The target was bacterial 4-oxalocrotonate tautomerase.

Target sequence: MPLTLTLTEGVLPAGQEQLAFTRLSDAMIKWHGWTGNAAITANIVGSIHILPVSQTFSGSQPASVAFVEWKVPAFAFSSREIQSGYIEEATSIIHAMSGGRQPRERIWVNVVHAVDGAWGIGGMALTNAQLAG

Starting minibinder sequence: VPSASTSFSLILSLISAVARGKDEKTVEKVAREFQRALEEALKTGELSPERYRASSEAKRMILRRYYRARQ

This is the structural model for those sequences.
């Protein structure tokens, strides 16, 4: 399940970006009740992208941003409770780690479901039924 | 929901064993555990026959890639 964390340089203290990734991952696991599931935890993959402020925008103007993006299978992130709880917690994690300086309105959390048959791993295209059983 | 998480875990475990180049005994053990879990979920009604067939096919696809890569 890919997690992408995009940050303007300086939004988080230097060296805290990996900790932010870990906390965002752990919260996703917690909200799904997957705590202690080593196979799911090991398959959270992702990247951290640090960009200069000249390359991040709000309303066509340079601005500090934080973008949290997940790609998940169709059975994940499917209840209103999980959706609302995670998005609030993920926003709060980034906001708190920024020392309260990153505005919440420039912290975006988006979770995208792959279309059926488009879960690609190891060169295999897996369907929703194949993934969920 | 629990059977969905269980099936996903089992698929990921099998893919991980294959990708890490585990020996045939280890890969086959994981595949047998996968099959037993699917059969139990079918018997309890947690897994529909349609989803059982789909997950069994996913297992076969993963194993086919494993054996093809070792030829």
């Amino acid at each position: 399940m890919p997690l992408t964390l995009t940050l303007t340089e300086g939004v988080l203290p230097a060296g805290q970006e990996q900790l932010a990734f870990t906390r965002l991952s752990d919260a996703m696991i917690k909200w799904h009740g997957w705590t202690g599931n080593a196979a799911i935890t090991a398959n959270i993959v992702g990247s951290i992208h640090i960009l200069p402020v000249s390359q991040t925008f709000s309303g066509s103007q340079p601005a500090s941003v934080a973008f949290v993006e997940w790609k998940v299978p169709a059975f994940a992130f499917s209840s209103r409770e999980i959706q609302s709880g995670y998005i609030e917690e993920a926003t709060s994690i980034i906001h708190a780690m920024s020392g309260g300086r990153q505005p919440r309105e420039r912290i975006w959390v988006n979770v995208v479901h792959a279309v059926d048959g488009a879960w690609g791993i190891g060169g295999m295209a897996l369907t929703n039924a194949q993934l969920a059983g | 929901v629990p059977s969905a998480s269980t099936s996903f875990s089992l698929i990921l475990s099998l893919i991980s064993a294959v990708a890490r180049g585990k020996d045939e005994k280890t890969v086959e053990k994981v595949a047998r555990e996968f099959q037993r879990a699917l059969e139990e979920a079918l018997k309890t009604g947690e897994l529909s026959p349609e989803r059982y067939r789909a997950s069994s096919e996913a297992k076969r696809m993963i194993l086919r890639r494993y054996y093809r890569a070792r030829q």

All structures and binding effects described here were predicted by computation, and none was measured.

## Trial 1: Positions 9, 47 and 65

Replacing the binder's serine 9 with glutamine, leucine 47 with valine and arginine 65 with tryptophan was predicted to be detrimental to binding. The sites lay in helix 1, a loop and helix 3, respectively. Neither sequence could be placed reliably on the target, so contacts offered no explanation. The starting sequence remained the working design.

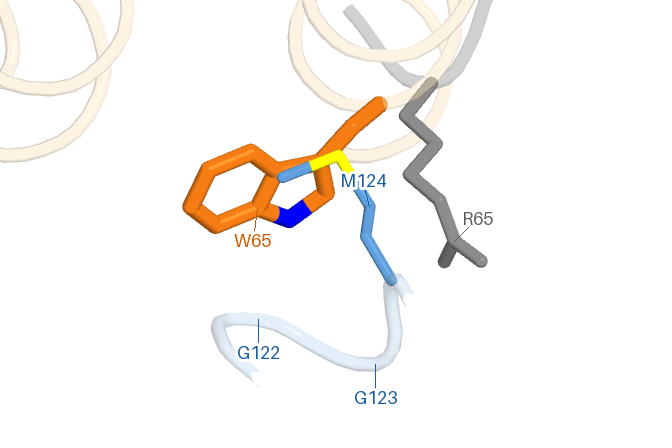
Binder arginine 65 to tryptophan beside target Gly122, Gly123 and Met124, with the old side chain gray, the new one orange and target residues blue. In every panel, a dashed line is a polar contact in that particular model; only those that persist from model to model count as bonds in the text.

## Trial 2: Positions 57 and 65

The helix 3 pair of glutamate 57 to serine and arginine 65 to glutamine was classed as roughly neutral for predicted affinity. Removing two opposite charges left the binding geometry unresolved, and neither replacement was kept.

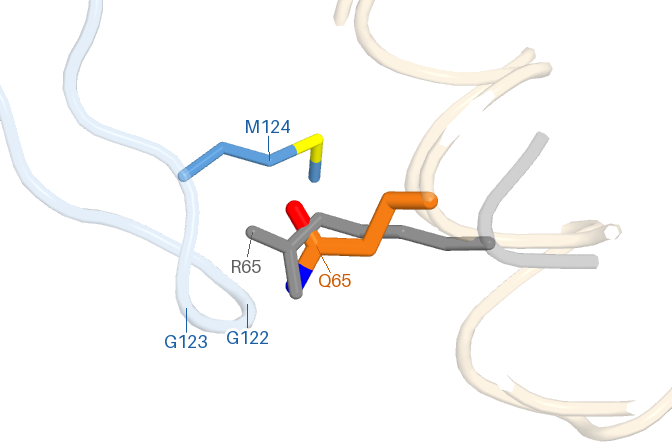
Binder arginine 65 to glutamine, with target Gly122, Gly123 and Met124.

## Trial 3: Positions 3, 54 and 62

Serine 3 to arginine, alanine 54 to leucine and isoleucine 62 to valine made predicted binding weaker. The set added charge to the opening loop and redistributed bulk along helix 3. Without a dependable complex, the loss could not be traced, and the set was dropped.

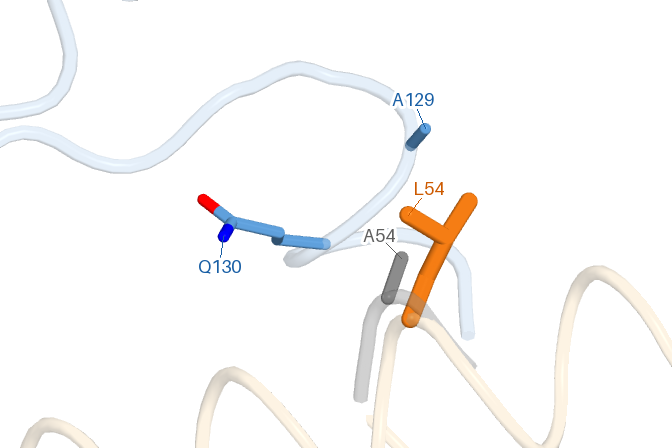
Binder alanine 54 to leucine, with target Ala129 and Gln130.

## Trial 4: Position 61

With methionine 61 to arginine, modelled binding worsened. A flexible nonpolar side chain in helix 3 had become a charged one, but its partners on the target were uncertain both before and after. Methionine stayed.

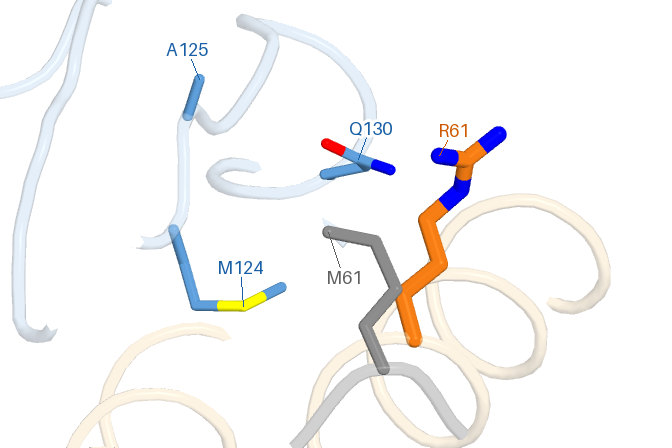
Binder methionine 61 to arginine, with target Met124, Ala125 and Gln130.

## Trial 5: Positions 1, 55 and 57

Given valine 1 to serine, serine 55 to alanine and glutamate 57 to serine, the complex was expected to be about as stable as before. These changes to the amino terminus and helix 3 produced no settled binding mode, and the working design stood.

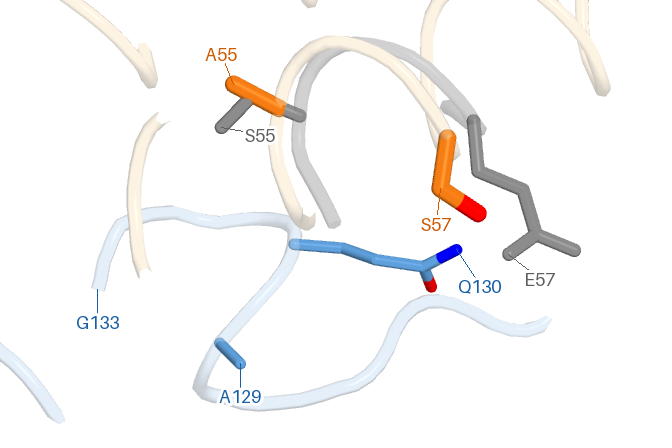
Binder serine 55 to alanine and glutamate 57 to serine, with target Ala129, Gln130 and Gly133.

## Trial 6: Positions 8, 51 and 62

As far as predicted binding went, phenylalanine 8 to leucine, arginine 51 to leucine and isoleucine 62 to leucine were detrimental. Helix 1 lost an aromatic ring and helix 3 a positive charge, but the binder's placement was too uncertain to show whether either mattered. All three were discarded.

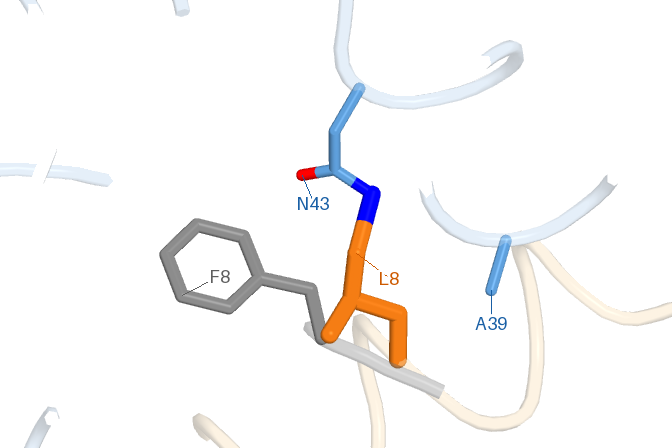
Binder phenylalanine 8 to leucine, with target Ala39 and Asn43 and the old binder superimposed on the new pose.

## Trial 7: Positions 11, 28 and 65

The variant carrying isoleucine 11 to valine, glutamate 28 to leucine and arginine 65 to histidine was predicted to be affinity-enhancing, and it became the working design.

A defined interface now appeared. In helix 1, the binder's Val11 rested against target Leu131. In helix 3, its His65 hydrogen-bonded to the backbone of target Gly122 and lay against target Met124, a double role suited to a flat ring bearing polar nitrogens. Binder Leu28, in helix 2, made no persistent target contact. The share of each replacement could not be separated.

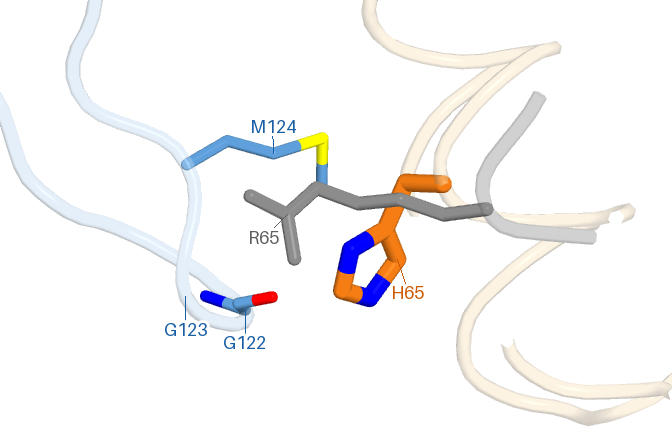
Binder arginine 65 to histidine, with target Gly122, Gly123 and Met124.

## Trial 8: Position 57

Glutamate 57 to serine made predicted binding stronger and was retained. From helix 3, the glutamate had only grazed target Gln130, whereas serine formed a hydrogen bond with it. The short hydroxyl side chain apparently fitted the spacing better, enough to outweigh the loss of packing between binder Met61 and target Leu126. The same replacement had brought no gain within the combinations of trials 2 and 5, perhaps because those designs lacked a settled interface.

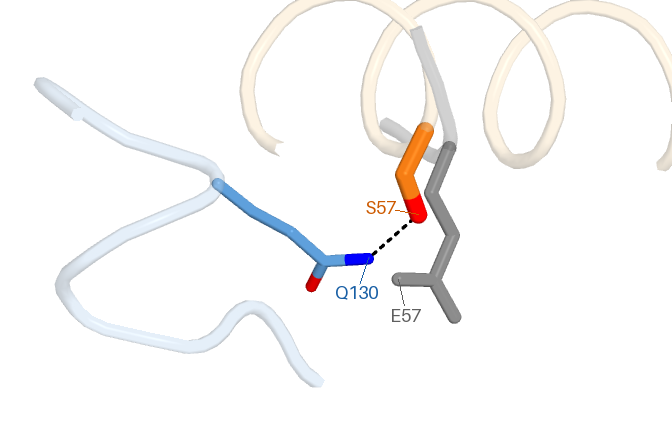
Binder glutamate 57 to serine, with target Gln130.

## Trial 9: Positions 4, 9 and 54

With alanine 4 to isoleucine, serine 9 to arginine and alanine 54 to asparagine, computed binding worsened sharply. In the working design, Ala4 met target Phe75, Ser9 hydrogen-bonded to target Asn37, and Ala54 sat against target Ala129. The variant had no reliable placement and was dropped. Each replacement enlarged a small contact residue, so crowding was a plausible cause.

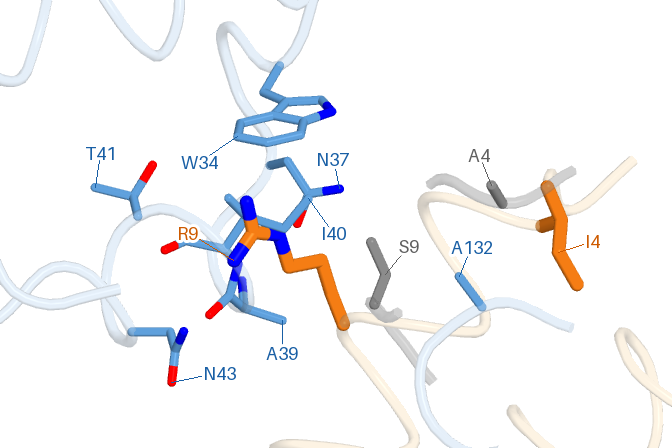
Binder alanine 4 to isoleucine and serine 9 to arginine, overlaid on the earlier pose, with target residues including Trp34, Asn37 and Ala132.

## Trial 10: Positions 4, 7 and 59

Once the binder acquired alanine 4 to proline, serine 7 to asparagine and lysine 59 to isoleucine, the complex was predicted to be more stable. All three were carried forward.

At the start of helix 1, where proline is generally well tolerated, binder Pro4 kept the contact with target Phe75 and added target Ala132. Binder Ser7 had simply leaned on that same alanine. Asparagine also reached target Gly133 and hydrogen-bonded to the backbone of target Gln130 and Leu131, as an amide is well equipped to do. Binder Ile59, like the lysine before it, had no lasting target contact. The gains seemed to outweigh the loss of the bond from binder His65 to target Gly122.

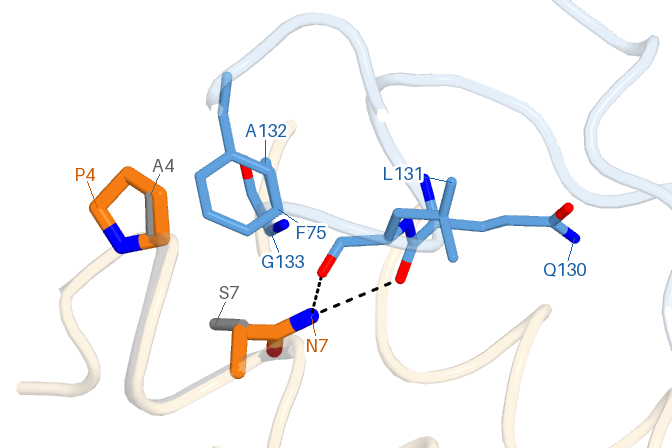
Binder serine 7 to asparagine and alanine 4 to proline, with target Phe75 and Gln130 through Gly133.

## Trial 11: Positions 4, 9 and 54

For binding to the target, proline 4 to tryptophan, serine 9 to tryptophan and alanine 54 to threonine were predicted to be strongly detrimental. The old residues had engaged target Phe75, Ala132, Asn37 and Ala129, whereas the variant could not be positioned with confidence and was set aside. As in trial 9, the result suggested that at least one of these sites had little spare room.

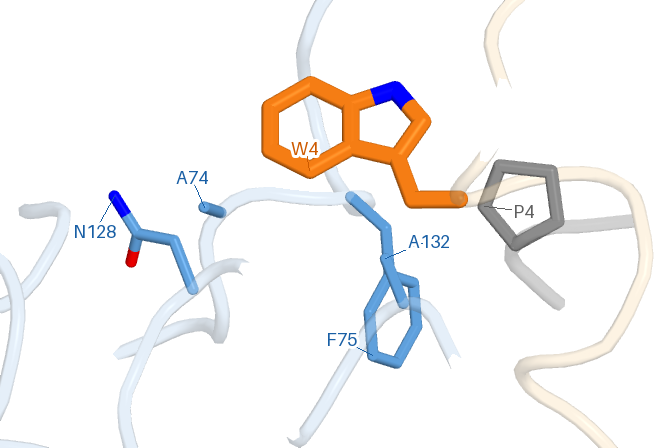
Binder proline 4 to tryptophan, with target Ala74, Phe75, Asn128 and Ala132.

## Trial 12: Positions 8, 13 and 58

The combination of phenylalanine 8 to arginine, serine 13 to arginine and alanine 58 to valine was computed to be severely affinity-reducing and was rejected.

In helix 1, binder Phe8 had nestled among target Met1, Ile40, Pro73, Phe75 and Leu131, and shared a backbone hydrogen bond with the last of these. Binder Ser13 had only brushed target Ala39, while binder Ala58 lay against target Gln130. No defined complex survived. Placing a charge in the nonpolar pocket was a likely cause, though it was not tested alone.

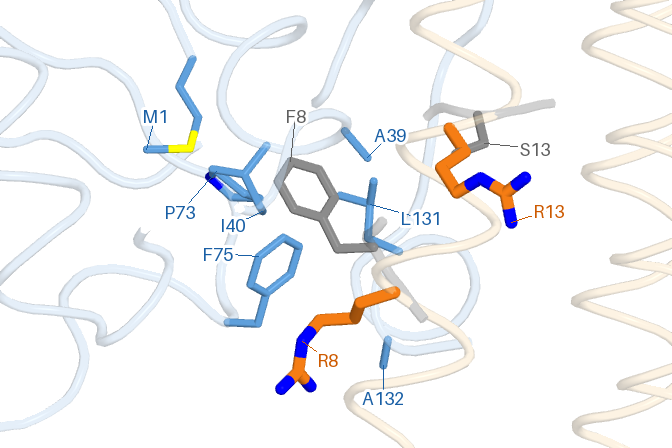
Binder phenylalanine 8 to arginine and serine 13 to arginine, with target residues including Met1, Ala39, Ile40, Pro73, Phe75 and Leu131.

## Trial 13: Positions 2, 13 and 19

Proline 2 to tyrosine, serine 13 to threonine and alanine 19 to serine made modelled binding much stronger, and all entered the working design. Binder positions 2, in the opening loop, and 19, in helix 1, had no consistent target contact before or after. Thr13 skimmed target Ala39 just as serine had. Elsewhere, binder Met61 regained its packing against target Leu126, but the contacts did not readily explain so large a gain.

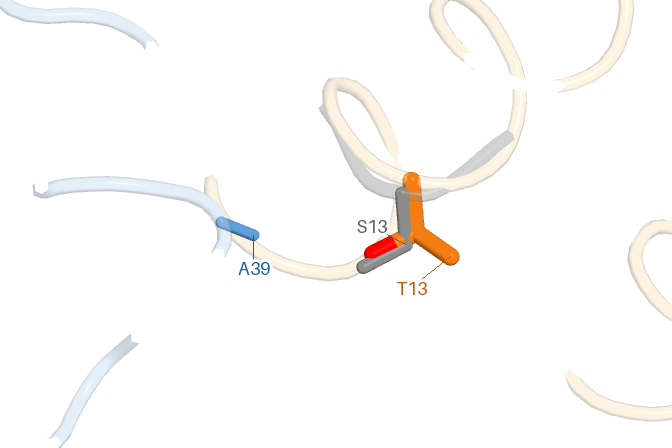
Binder serine 13 to threonine, with target Ala39.

## Trial 14: Positions 5 and 7

With serine 5 to valine and asparagine 7 to phenylalanine, predicted binding worsened greatly, and the pair was not kept.

Both helix 1 side chains lost the ability to hydrogen-bond. Binder Val5 lay against target Trp34 and Ile40 in place of serine's bond to that tryptophan. Binder Phe7 kept only the contact with target Ala132, giving up the backbone bonds to target Gln130 and Leu131. Binder Pro4 and Leu12 also parted from target Ala132 and Ile40, respectively. New bonds from binder Tyr2 and Ser55 to the target backbone did not compensate, suggesting that added nonpolar surface was a poor substitute for the original polar contacts.

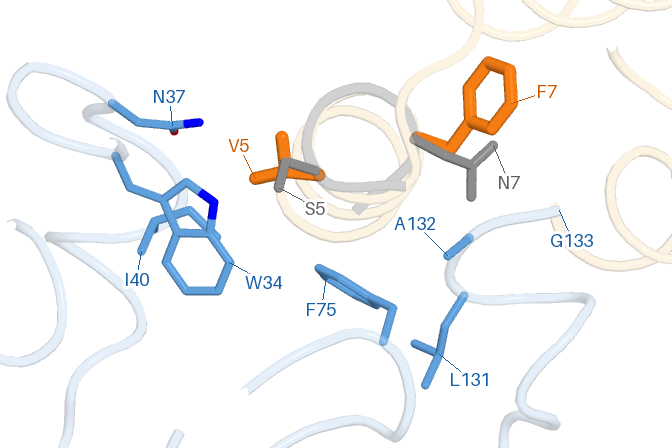
Binder asparagine 7 to phenylalanine and serine 5 to valine, with target residues including Trp34, Ile40, Leu131 and Ala132.

## Trial 15: Positions 3 and 55

After serine 3 to threonine and serine 55 to alanine, the complex was expected to be more stable, and both were adopted. In the opening loop, binder Thr3 remained at the fringe of target Ala132. In helix 3, binder Ala55 kept faint contacts with target Ala129 and Gly133 and lost one with target Gln130. These small shifts left the gain unexplained, although alanine's preference for helices may have helped.

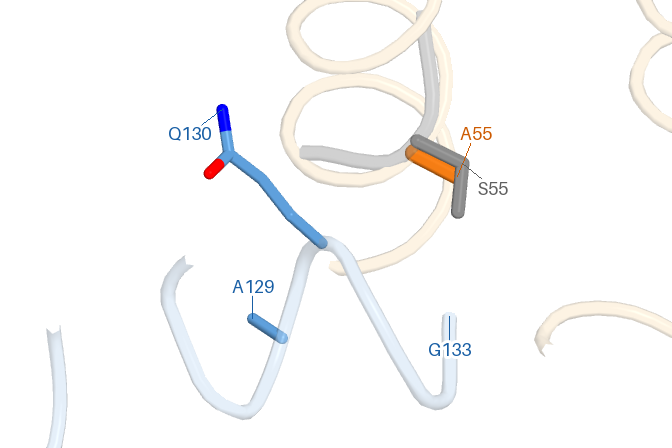
Binder serine 55 to alanine, with target Ala129, Gln130 and Gly133.

## Trial 16: Positions 7, 61 and 65

In terms of predicted binding, asparagine 7 to tyrosine, methionine 61 to serine and histidine 65 to tyrosine were highly detrimental, and the working design stood.

Binder Tyr7 spread across target Gln130 through Gly133, keeping the backbone bond to Gln130 but losing that to Leu131. The short binder Ser61 gave up methionine's contact with target Leu126. Binder His65 had by now recovered its bond to target Gly122; tyrosine bonded instead to the backbone of target Ala125 and lay against target Gly123 and Met124.

Binder Phe8, Ile15 and Val18 gained packing, but Pro4 lost its contacts and Ser5 its bond to target Trp34. The start of helix 1 had apparently been unseated, at a cost the new contacts did not repay.

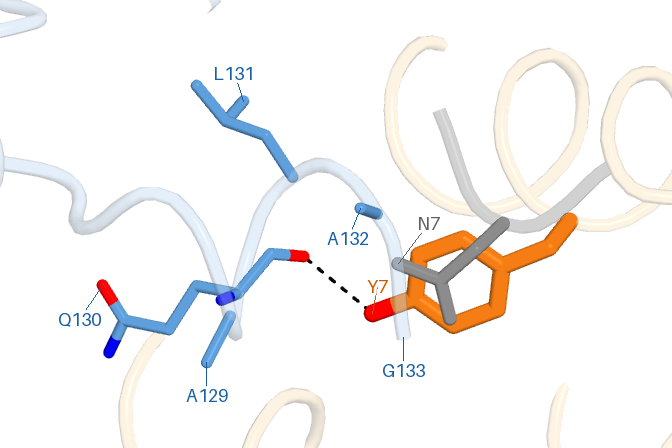
Binder asparagine 7 to tyrosine, with target Ala129 through Gly133.

## Trial 17: Positions 7, 11 and 54

The variant with asparagine 7 to tryptophan, valine 11 to lysine and alanine 54 to leucine was predicted to be strongly affinity-reducing. It had no dependable binding geometry and was discarded. Tryptophan removed the amide that had bonded to the target backbone. Lysine put a charge where valine had lightly touched target Leu126, Gln130 and Leu131, and leucine added bulk opposite target Ala129. Any of these could have disrupted the fit.

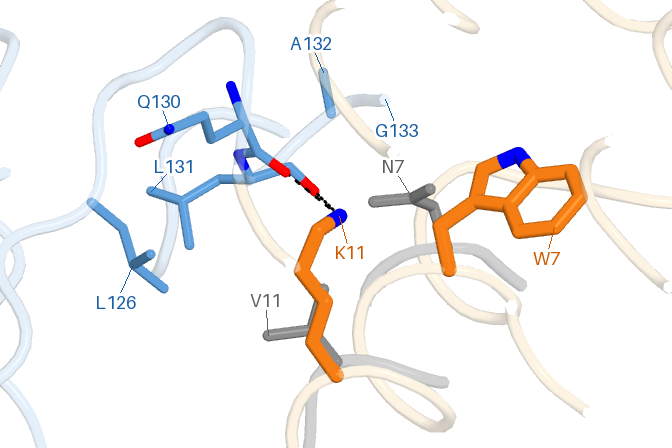
Binder valine 11 to lysine and asparagine 7 to tryptophan, with target Leu126 and Gln130 through Gly133.

## The resulting design and the target's preferences

The best design was the one reached in trial 15, with a confidently modelled interface and far better predicted binding than the start.

Final sequence: VYTPSTNFSLVLTLISAVSRGKDEKTVLKVAREFQRALEEALKTGELSPERYRAASSAIRMILRHYYRARQ

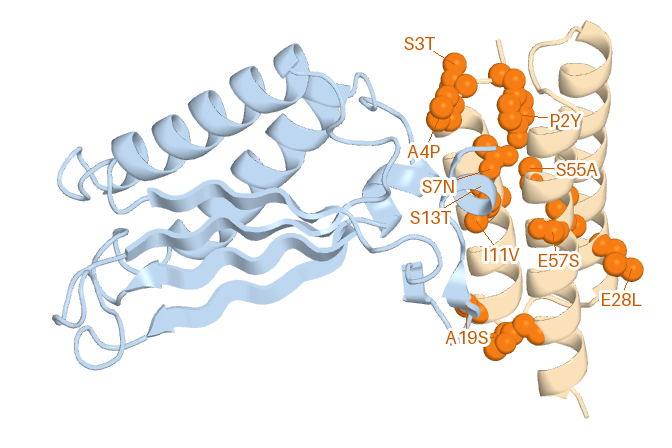
The whole final complex, with the target pale blue, the binder pale orange and side chains that differ from the start as orange spheres.

The predictions favored a binder that used helices 1 and 3 to hold the target's closing stretch, Ile121 to Gly133. On helix 1, they favored nonpolar packing: Phe8 in the pocket around target Phe75 and Leu131, compact Pro4 beside it, Leu12 against target Ala39, Ile40 and Asn43, and Ile15 against target Ile121 and Met124. Small polar binder residues supplied hydrogen bonds, from Ser5 to target Trp34, Ser9 to target Asn37, and Asn7 to the target backbone.

On helix 3, they favored small side chains opposite target Ala129 and Gln130, namely binder Ala54, Ser57 and Ala58, with serine 57 the only gain isolated by a single replacement. Larger binder residues flanked these, with Leu47 and Arg51 at target Gly133, Met61 on target Leu126, and Ile62 and the hydrogen-bonding His65 on target Met124.

The predictions disfavored combinations that put an aromatic ring at binder position 7, a positive charge at 8 or 11, or extra bulk at 9 and 54. Because those replacements came in groups, each caution remained an inference.